Biochemist: The target is cell division protein ZapC from Idiomarina loihiensis: MESESHWLWLFNTESGKLSVKLSDTDVFDTPYKPSQLVNIHFNEQMMDIEDATTFQIVSETLEAYPADKMPCAPQNAALNATAWCRFGRPQMPQSWHFQKSDISEWPLERRLCELNSGFDQGLFLILDTDDEFATCLLLSEGMQLSAIKSLRQYHVIKVTLNRLLPATVDLALSAQSNWGQQLA

The starting antibody Fv, numbered sequentially along each chain, is: VH: QVQLVQSGAEVKKPGASVKLSCKASGYTFTEYYINWVRQAPGKGLEWIARIKPSRGLTYYNEKFQGRATLTADKSTSTAYMQLSSLRSEDTAVYFCARDTPNYWLRGWFDYWGQGTTVTVSS VL: DIVMTQSPSSLSASVGDRVTITCQASVGISSYVAWYQQKPGKAPKALIYIASMEYSGVPDRFTGSGSGTDFTLTISSLQPEDFADYFCQQEHRLPYTFGGGTKVEIK

The two are predicted to dock like this:
């Protein structure tokens, strides 16, 4: 928003999912149901400055990538990321869906990653990392995990760091700089 | 009412160790990182390390790797930093500081302890 | 390590003056800069994070701006209580690093 945000957290009465009221006539739905969330004892709740700041920096981060390299609108990803950062229930790791990598640590500034299920490789936004795990939000439109299971866009999964792959879009940008040479 | 209260001043000889404490109150101790930052007399600030108390996960500035050890006691909401093999260059005020749990905003320190002066002299 | 080059190292100004402090990062750091105020003998106090976001309780006269490598802290009308040292800090990459500081003296 160019001047001020009057955005409100609420739950959509039809779907029961967490949503953002952007205006009197415009409501953005997240895919998140109350069972996936914490601290949700409200009918409507104004976004606070922390929420607005998270939305802004995630949007700016994703907008720095060429639009044809991104599988989603940056603002949609940022709204879902902000919702999960604020209300997401801590996850148990589900690393078994994904092939292992040689990664043992993950740089703080690398905000995108990819995961490979053996059936598909999806682009993810990192919502949190520590020395052991990453919590990842799917940016790709969908990702097949097995013959019968798929992960839908903007859904969240937690994995050990040794499942993370560098995002292809970051490797392409690094090839235009010296970063790729330093990794060798 | 977020508050970080640090242990008192220390005077040490070269080669000794020091263990500093930082007691947190007014928030859920395990949800936030605790960072340690030092400031030598008349100098700028230098980041040492951080710990997330929930699982004791640590990350150290390479300059202090092997000399600094961070721990946390969840039952007392207290973070500790031990610095070994002290030298005169380690004379400084040592601060603990809280860092937001929000990954996308992490790296800025909203509340600081009052500081602990460590003097290393022969 | 990302080097944060802060200028000036010191300045003298009168109450009511507009004061500008700059900080330059050795590599692009997006908007990942924080600003702190530190009075003599005291711990640093957070002013600004994410380049331009004001911390709660910070007077409106403090503003931050910039992105990429060049960042600015502005005090629009200097007050007597603003006598202090000011530091930038990058929050983009570990280890976190600080600028060398700017001492603001009130005449």
């Amino acid at each position: 928003m160019e001047s001020e945000s009057h955005w409100l957290w609420l739950f959509n009465t039809e779907s029961g999912k967490l949503s953002v009221k952007l205006s009197d006539t415009d409501v953005f739905d997240t895919p998140y149901k109350p069972s996936q969330l914490v601290n949700i004892h409200f009918n409507e709740q104004m976004m606070d400055i922390e929420d607005a700041t998270t939305f802004q920096i995630v949007s700016e981060t994703l907008e720095a990538y060429p639009a044809d390299k991104m599988p989603c609108a940056p603002q949609n990803a940022a709204l879902n990321a902000t919702a999960w950062c604020r209300f997401g229930r801590p996850q148990m790791p589900q690393s078994w869906h994904f092939q292992k990598s040689d990664i043992s640590e993950w740089p703080l500034e690398r905000r995108l990653c990819e995961l490979n299920s053996g059936f598909d490789q999806g682009l993810f936004l990192i919502l949190d990392t520590d020395d052991e795990f990453a919590t990842c939000l799917l940016l790709s439109e969908g990702m097949q995990l097995s013959a019968i299971k798929s992960l839908r866009q903007y859904h969240v999964i937690k994995v050990t760091l040794n499942r993370l792959l560098p995002a292809t879009v970051d490797l392409a940008l690094s090839a235009q700089s010296n970063w790729g040479q330093q990794l060798a | 009412q977020v508050q970080l209260v640090q242990s008192g001043a220390e005077v040490k000889k070269p080669g000794a160790s020091v263990k500093l404490s930082c007691k947190a109150s007014g928030y859920t101790f395990t949800e936030y990182y605790i960072n340690w930052v030092r400031q030598a007399p008349g100098k700028g600030l230098e980041w040492i390390a951080r710990i997330k108390p929930s699982r004791g996960l640590t990350y150290y500035n390479e300059k202090f790797q092997g000399r600094a050890t961070l721990t946390a006691d969840k039952s007392t909401s207290t973070a500790y930093m031990q610095l070994s093999s002290l030298r005169s260059e380690d004379t400084a005020v040592y601060f603990c500081a809280r860092d937001t749990p929000n990954y996308w905003l992490r790296g800025w320190f909203d509340y600081w302890g009052q500081g602990t002066t460590v003097t290393v002299s022969s | 390590d990302i080097v944060m080059t802060q200028s000036p190292s010191s300045l003298s100004a009168s109450v009511g003056d507009r004061v500008t402090i700059t900080c330059q990062a050795s590599v692009g750091i997006s908007s990942y800069v924080a600003w702190y105020q530190q009075k003599p003998g005291k711990a640093p106090k957070a002013l600004i994070y994410i380049a331009s976001m004001e911390y709660s309780g910070v007077p409106d006269r403090f503003t931050g701006s910039g992105s990429g490598t060049d960042f600015t802290l502005t005090i629009s009308s200097l007050q007597p209580e603003d006598f202090a040292d000011y530091f930038c800090q990058q929050e983009h990459r570990l280890p976190y690093t600080f600028g060398g500081g700017t001492k603001v003296e009130i005449k």

All structures and binding effects here are computed, not measured.

In the first round, is the light-chain R93H variant worse at binding than the starting design?

Structural biologist: Yes, it is predicted to be far worse. Light-chain R93, in CDR-L3, lies against target E109 and forms a salt bridge with it. Histidine still touches that glutamate and hydrogen-bonds to it, but is shorter and mostly uncharged. Losing the charge pair probably outweighs the hydrogen bonds gained elsewhere. The starting design remains the incumbent.

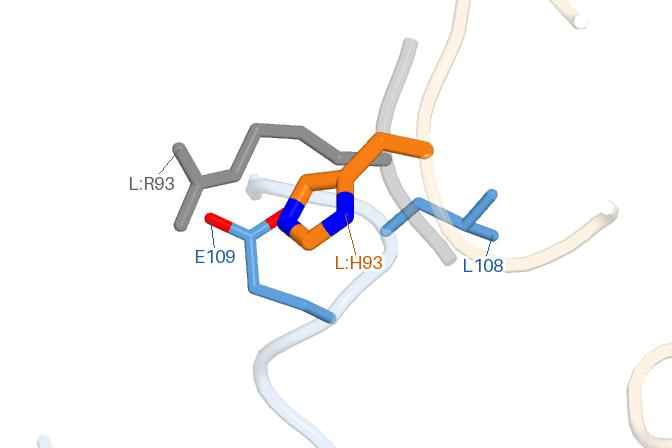
Light-chain R93H near target L108 and E109, with the old side chain gray, the new one orange and target residues blue. These views use one predicted model apiece and draw its polar contacts as dashes; the description keeps to bonds found in a majority of the models.

Biochemist: Could heavy-chain R50D and T58L, together with light-chain Y32W, boost binding?

Structural biologist: No, they are expected to reduce it sharply. In the incumbent's CDR-H2, heavy-chain R50 has no consistent target contact and T58 only grazes target D131. Light-chain Y32, in CDR-L1, rests on target I57 and hydrogen-bonds to R111. The variant cannot be placed reliably on the target, so its contacts are unknown, and no single swap can be blamed.

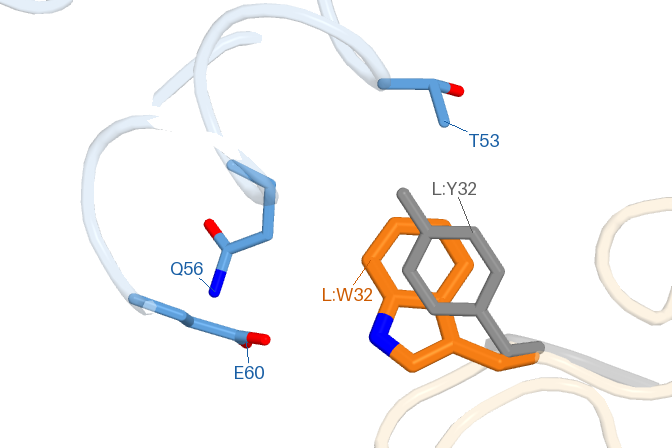
Light-chain Y32W near target T53, Q56 and E60, with the old binder laid onto the new pose.

Biochemist: How would you characterise the impact of light-chain Y96W on the bound state?

Structural biologist: The modelled bound state is destabilised. Either ring at this CDR-L3 position sits against target L108. With tryptophan, however, heavy-chain R106 gives up its salt bridge to target D128 and leans on L108, while light-chain I50 loses touch with target T53. The larger ring may be disturbing its neighbours.

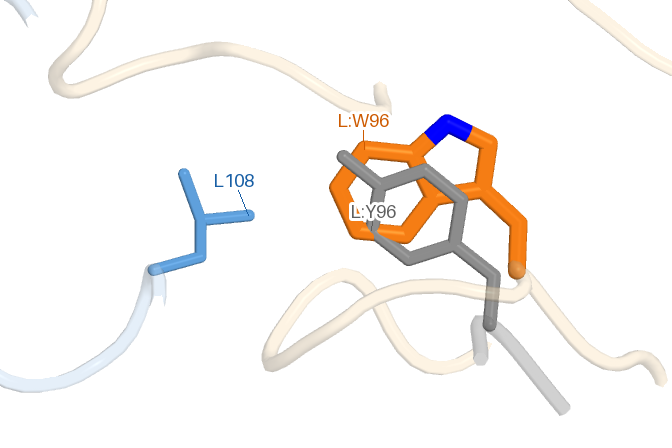
Light-chain Y96W beside target L108.

Biochemist: Is a version with heavy-chain T58L and Y103H plus light-chain Y32W a better binder than the incumbent?

Structural biologist: No, it is predicted to be a much poorer one. Heavy-chain Y103, in CDR-H3, nestles among target L108, R111, I126, L127 and D128, and hydrogen-bonds to the L108 backbone. A smaller histidine might fill that site badly, but no trustworthy pose emerges to show it. The other two swaps also appear in the second round's poor variant, so they could equally be responsible.

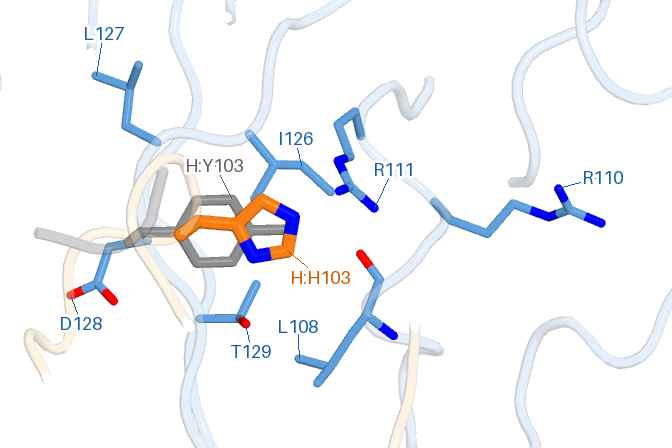
Heavy-chain Y103H among target L108, R110, R111 and I126 to T129.

Biochemist: Does light-chain M53T weaken the interaction?

Structural biologist: No, the predicted interaction tightens. Methionine at this CDR-L2 position touches I49 and T53 on a target helix. Threonine keeps both contacts and adds a hydrogen bond to target T53, while heavy-chain Y103 picks up contact with target T129. A short side chain with a hydroxyl plausibly suits this partly polar patch of helix. This variant becomes the incumbent.

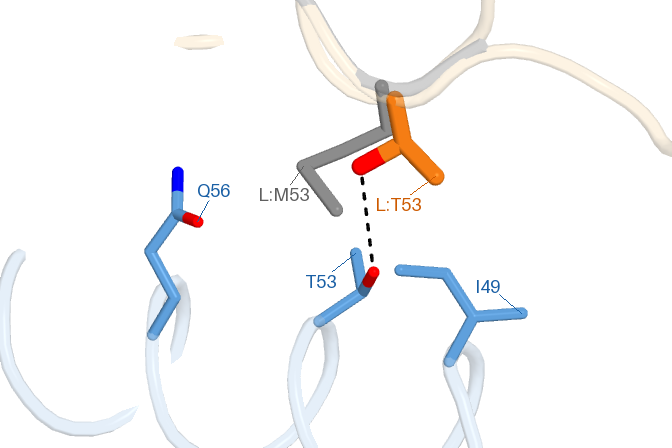
Light-chain M53T beside target I49, T53 and Q56.

Biochemist: Could light-chain E91I weaken the interaction with the target?

Structural biologist: Unlikely; computed binding stays similar. Glutamate and isoleucine at this CDR-L3 position both merely brush target L108. Elsewhere, gains such as hydrogen bonds from light-chain R93 to target Q182 and the L183 backbone may be offset by lost packing against target D131 and I49. The swap is not kept.

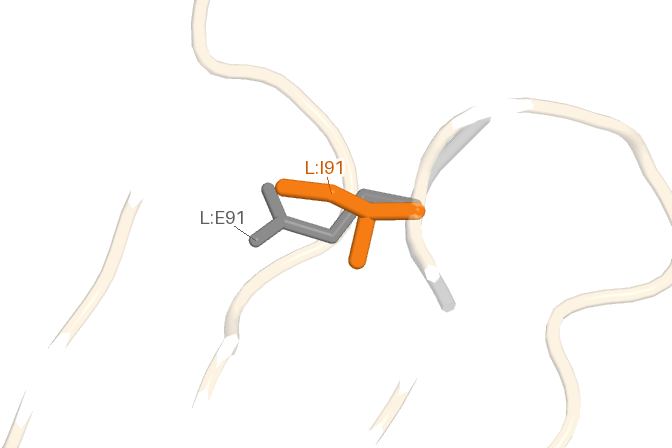
Light-chain E91I, with no target residue close enough to draw.

Biochemist: Is the light-chain E91H variant worse at binding than the incumbent?

Structural biologist: No, it is predicted to be better, and it becomes the incumbent. Histidine skims target L108 just as glutamate does, so the contacts do not explain the gain. Removing the negative charge seems insufficient by itself, since isoleucine does that too.

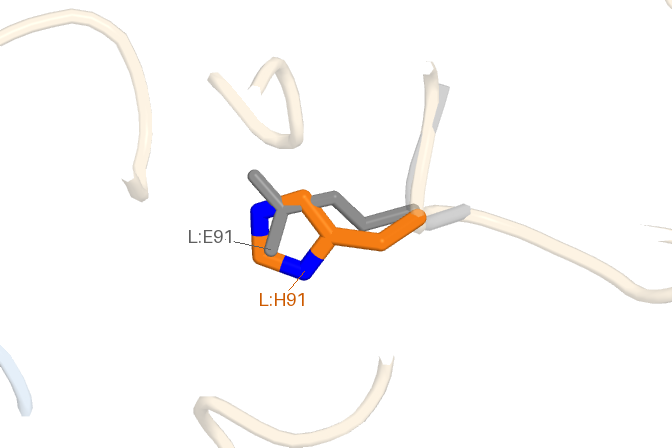
Light-chain E91H, with no target residue near enough to be shown.

Biochemist: Could light-chain H91L and H92K together boost affinity?

Structural biologist: No, modelled affinity falls steeply. Light-chain position 91 trades a faint contact with target L108 for one with A184. Light-chain H92 lies against target E109, whereas the lysine meets L183 and pairs backbones with A184, at the target's C-terminus. Heavy-chain Y103 loses its packing on target L108, and heavy-chain D110 comes near the like-charged target E50. This suggests an unfavourably shifted interface, though the swaps' effects cannot be separated.

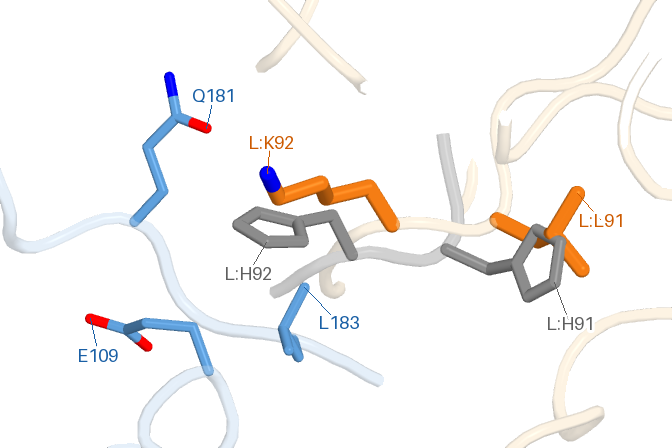
Light-chain H91L and H92K with target E109, Q181 and L183.

Biochemist: What does heavy-chain R106H do to the bound state?

Structural biologist: It destabilises it in the prediction. This CDR-H3 arginine forms a salt bridge with target D128 and a hydrogen bond to the T129 backbone. Histidine makes neither and settles against target L108. New light-chain contacts with target Q182 and A184 apparently do not compensate, which suggests that this acidic strand favours a long, positive side chain.

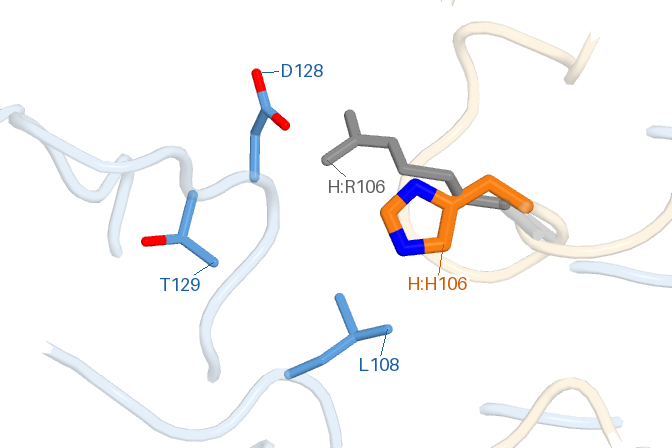
Heavy-chain R106H near target L108, D128 and T129.

Biochemist: Is the light-chain H92W version a better binder than the incumbent?

Structural biologist: No, it is expected to be a poorer one. Tryptophan contacts target E109 as histidine does, but heavy-chain R55 comes away from target F133, and heavy-chain Y103 and R106 lose hydrogen bonds to target R111 and T129, respectively. The added bulk may nudge the heavy-chain loops out of position.

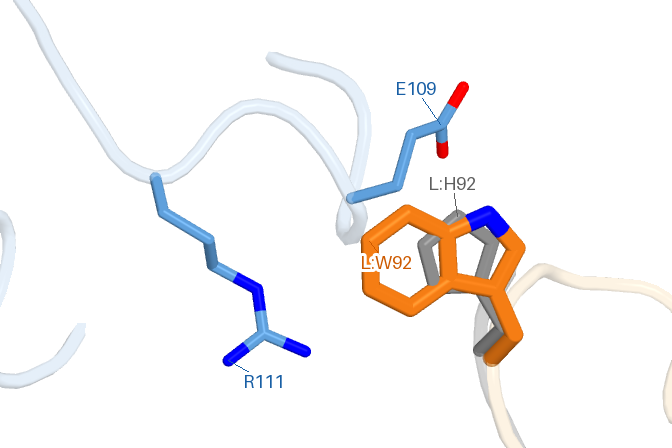
Light-chain H92W beside target E109 and R111.

Biochemist: Do light-chain H92N and L94H together weaken the interaction?

Structural biologist: No, the computed interaction tightens slightly, and both swaps join the incumbent. Light-chain N92 gives up histidine's packing against target E109 and only skirts L108, E109 and R111. Nearby in CDR-L3, light-chain H94 rests on target L108, which the leucine hardly reaches. Light-chain Y32 also gains packing against target R111. The closer fit to this target loop may explain the gain, but neither swap can be credited alone.

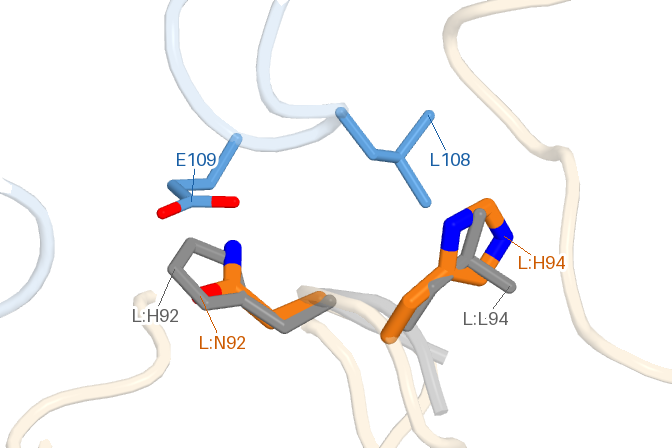
Light-chain H92N and L94H near target L108 and E109.

Biochemist: Could heavy-chain W104D weaken the interaction?

Structural biologist: Yes, it is predicted to weaken it greatly. This CDR-H3 tryptophan fits among target I57, V58, T61, R111 and L125, and hydrogen-bonds to the I126 backbone. With aspartate there is no dependable bound pose. A small, charged side chain presumably cannot replace a broad ring in such a largely hydrophobic site.

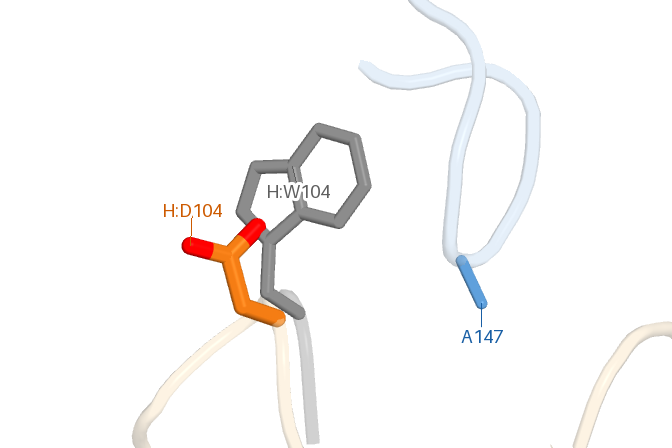
Heavy-chain W104D near target A147, with the old binder laid onto the new pose.

Biochemist: Is a variant with heavy-chain L105Y and light-chain R93N worse at binding than the incumbent?

Structural biologist: Yes, its modelled binding is far worse. In CDR-H3, the tyrosine lies against target E50 and T53, as leucine does. The asparagine keeps arginine's contact with target E109 and adds hydrogen bonds to it and the L108 backbone. However, heavy-chain R55 loses its salt bridge to target D130, and light-chain H94 its packing on target L108. Either the extra bulk or the lost positive charge could be responsible.

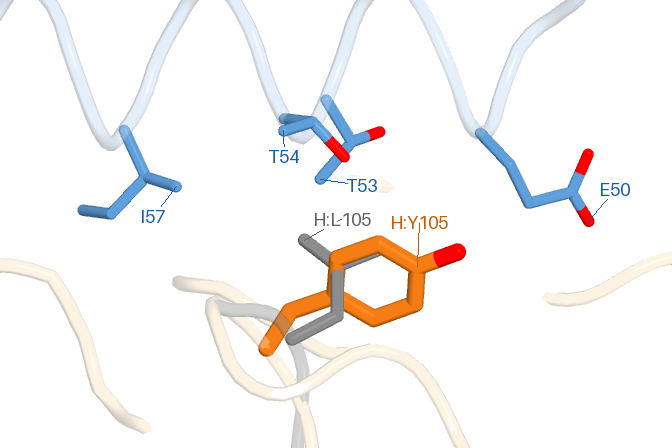
Heavy-chain L105Y beside target E50, T53, T54 and I57.

Biochemist: Could light-chain Y32F boost binding?

Structural biologist: No, predicted binding stays about level, so the incumbent stands. Phenylalanine keeps the ring contacts with target I57 and R111 but loses the hydrogen bond to R111, while light-chain R93 gains one to the backbone of target A184. The tyrosine hydroxyl appears dispensable.

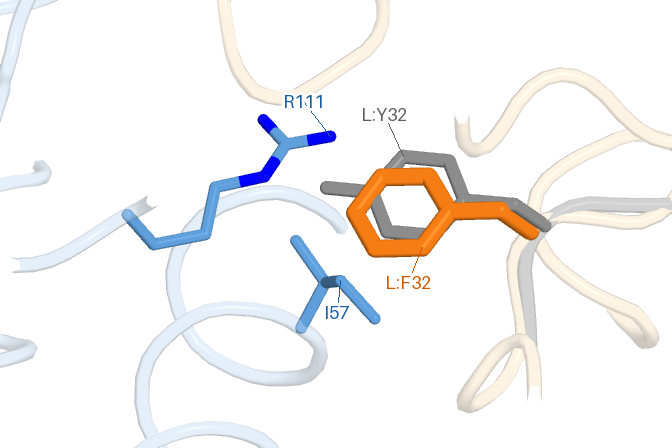
Light-chain Y32F beside target I57 and R111.

Biochemist: Which design is best overall?

Structural biologist: The one carrying light-chain M53T, E91H, H92N and L94H. Its interface is confidently modelled, and it is predicted to bind far better than the start: VH: QVQLVQSGAEVKKPGASVKLSCKASGYTFTEYYINWVRQAPGKGLEWIARIKPSRGLTYYNEKFQGRATLTADKSTSTAYMQLSSLRSEDTAVYFCARDTPNYWLRGWFDYWGQGTTVTVSS VL: DIVMTQSPSSLSASVGDRVTITCQASVGISSYVAWYQQKPGKAPKALIYIASTEYSGVPDRFTGSGSGTDFTLTISSLQPEDFADYFCQQHNRHPYTFGGGTKVEIK

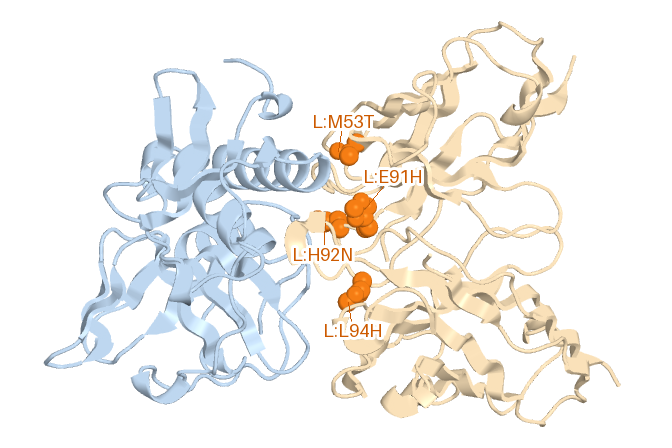
The whole final complex, with the target pale blue, the binder pale orange and side chains that differ from the start as orange spheres.

Biochemist: What does this target want from a binder?

Structural biologist: The predictions favour an aromatic centre, with heavy-chain W104 between the target's helix and strand, and heavy-chain Y103 against target L108 and R111. Around it, they favour arginines facing acidic residues: heavy-chain R106 at target D128, and light-chain R93 at target E109, although that pair touches without a salt bridge in the best design. Heavy-chain R50 and R55 also form salt bridges with the target's D130 to E132 loop, but no round isolates their value.

On the light chain, they favour threonine at 53 to hydrogen-bond with the target helix, histidine at 91 for reasons the contacts leave open, and, slightly, N92 paired with H94. Either tyrosine or phenylalanine serves at light-chain 32.

They argue against aspartate at heavy-chain 104, histidine in place of heavy-chain R106 or light-chain R93, and tryptophan at light-chain 92 or 96, where the larger ring keeps its local contact while others across the interface are lost.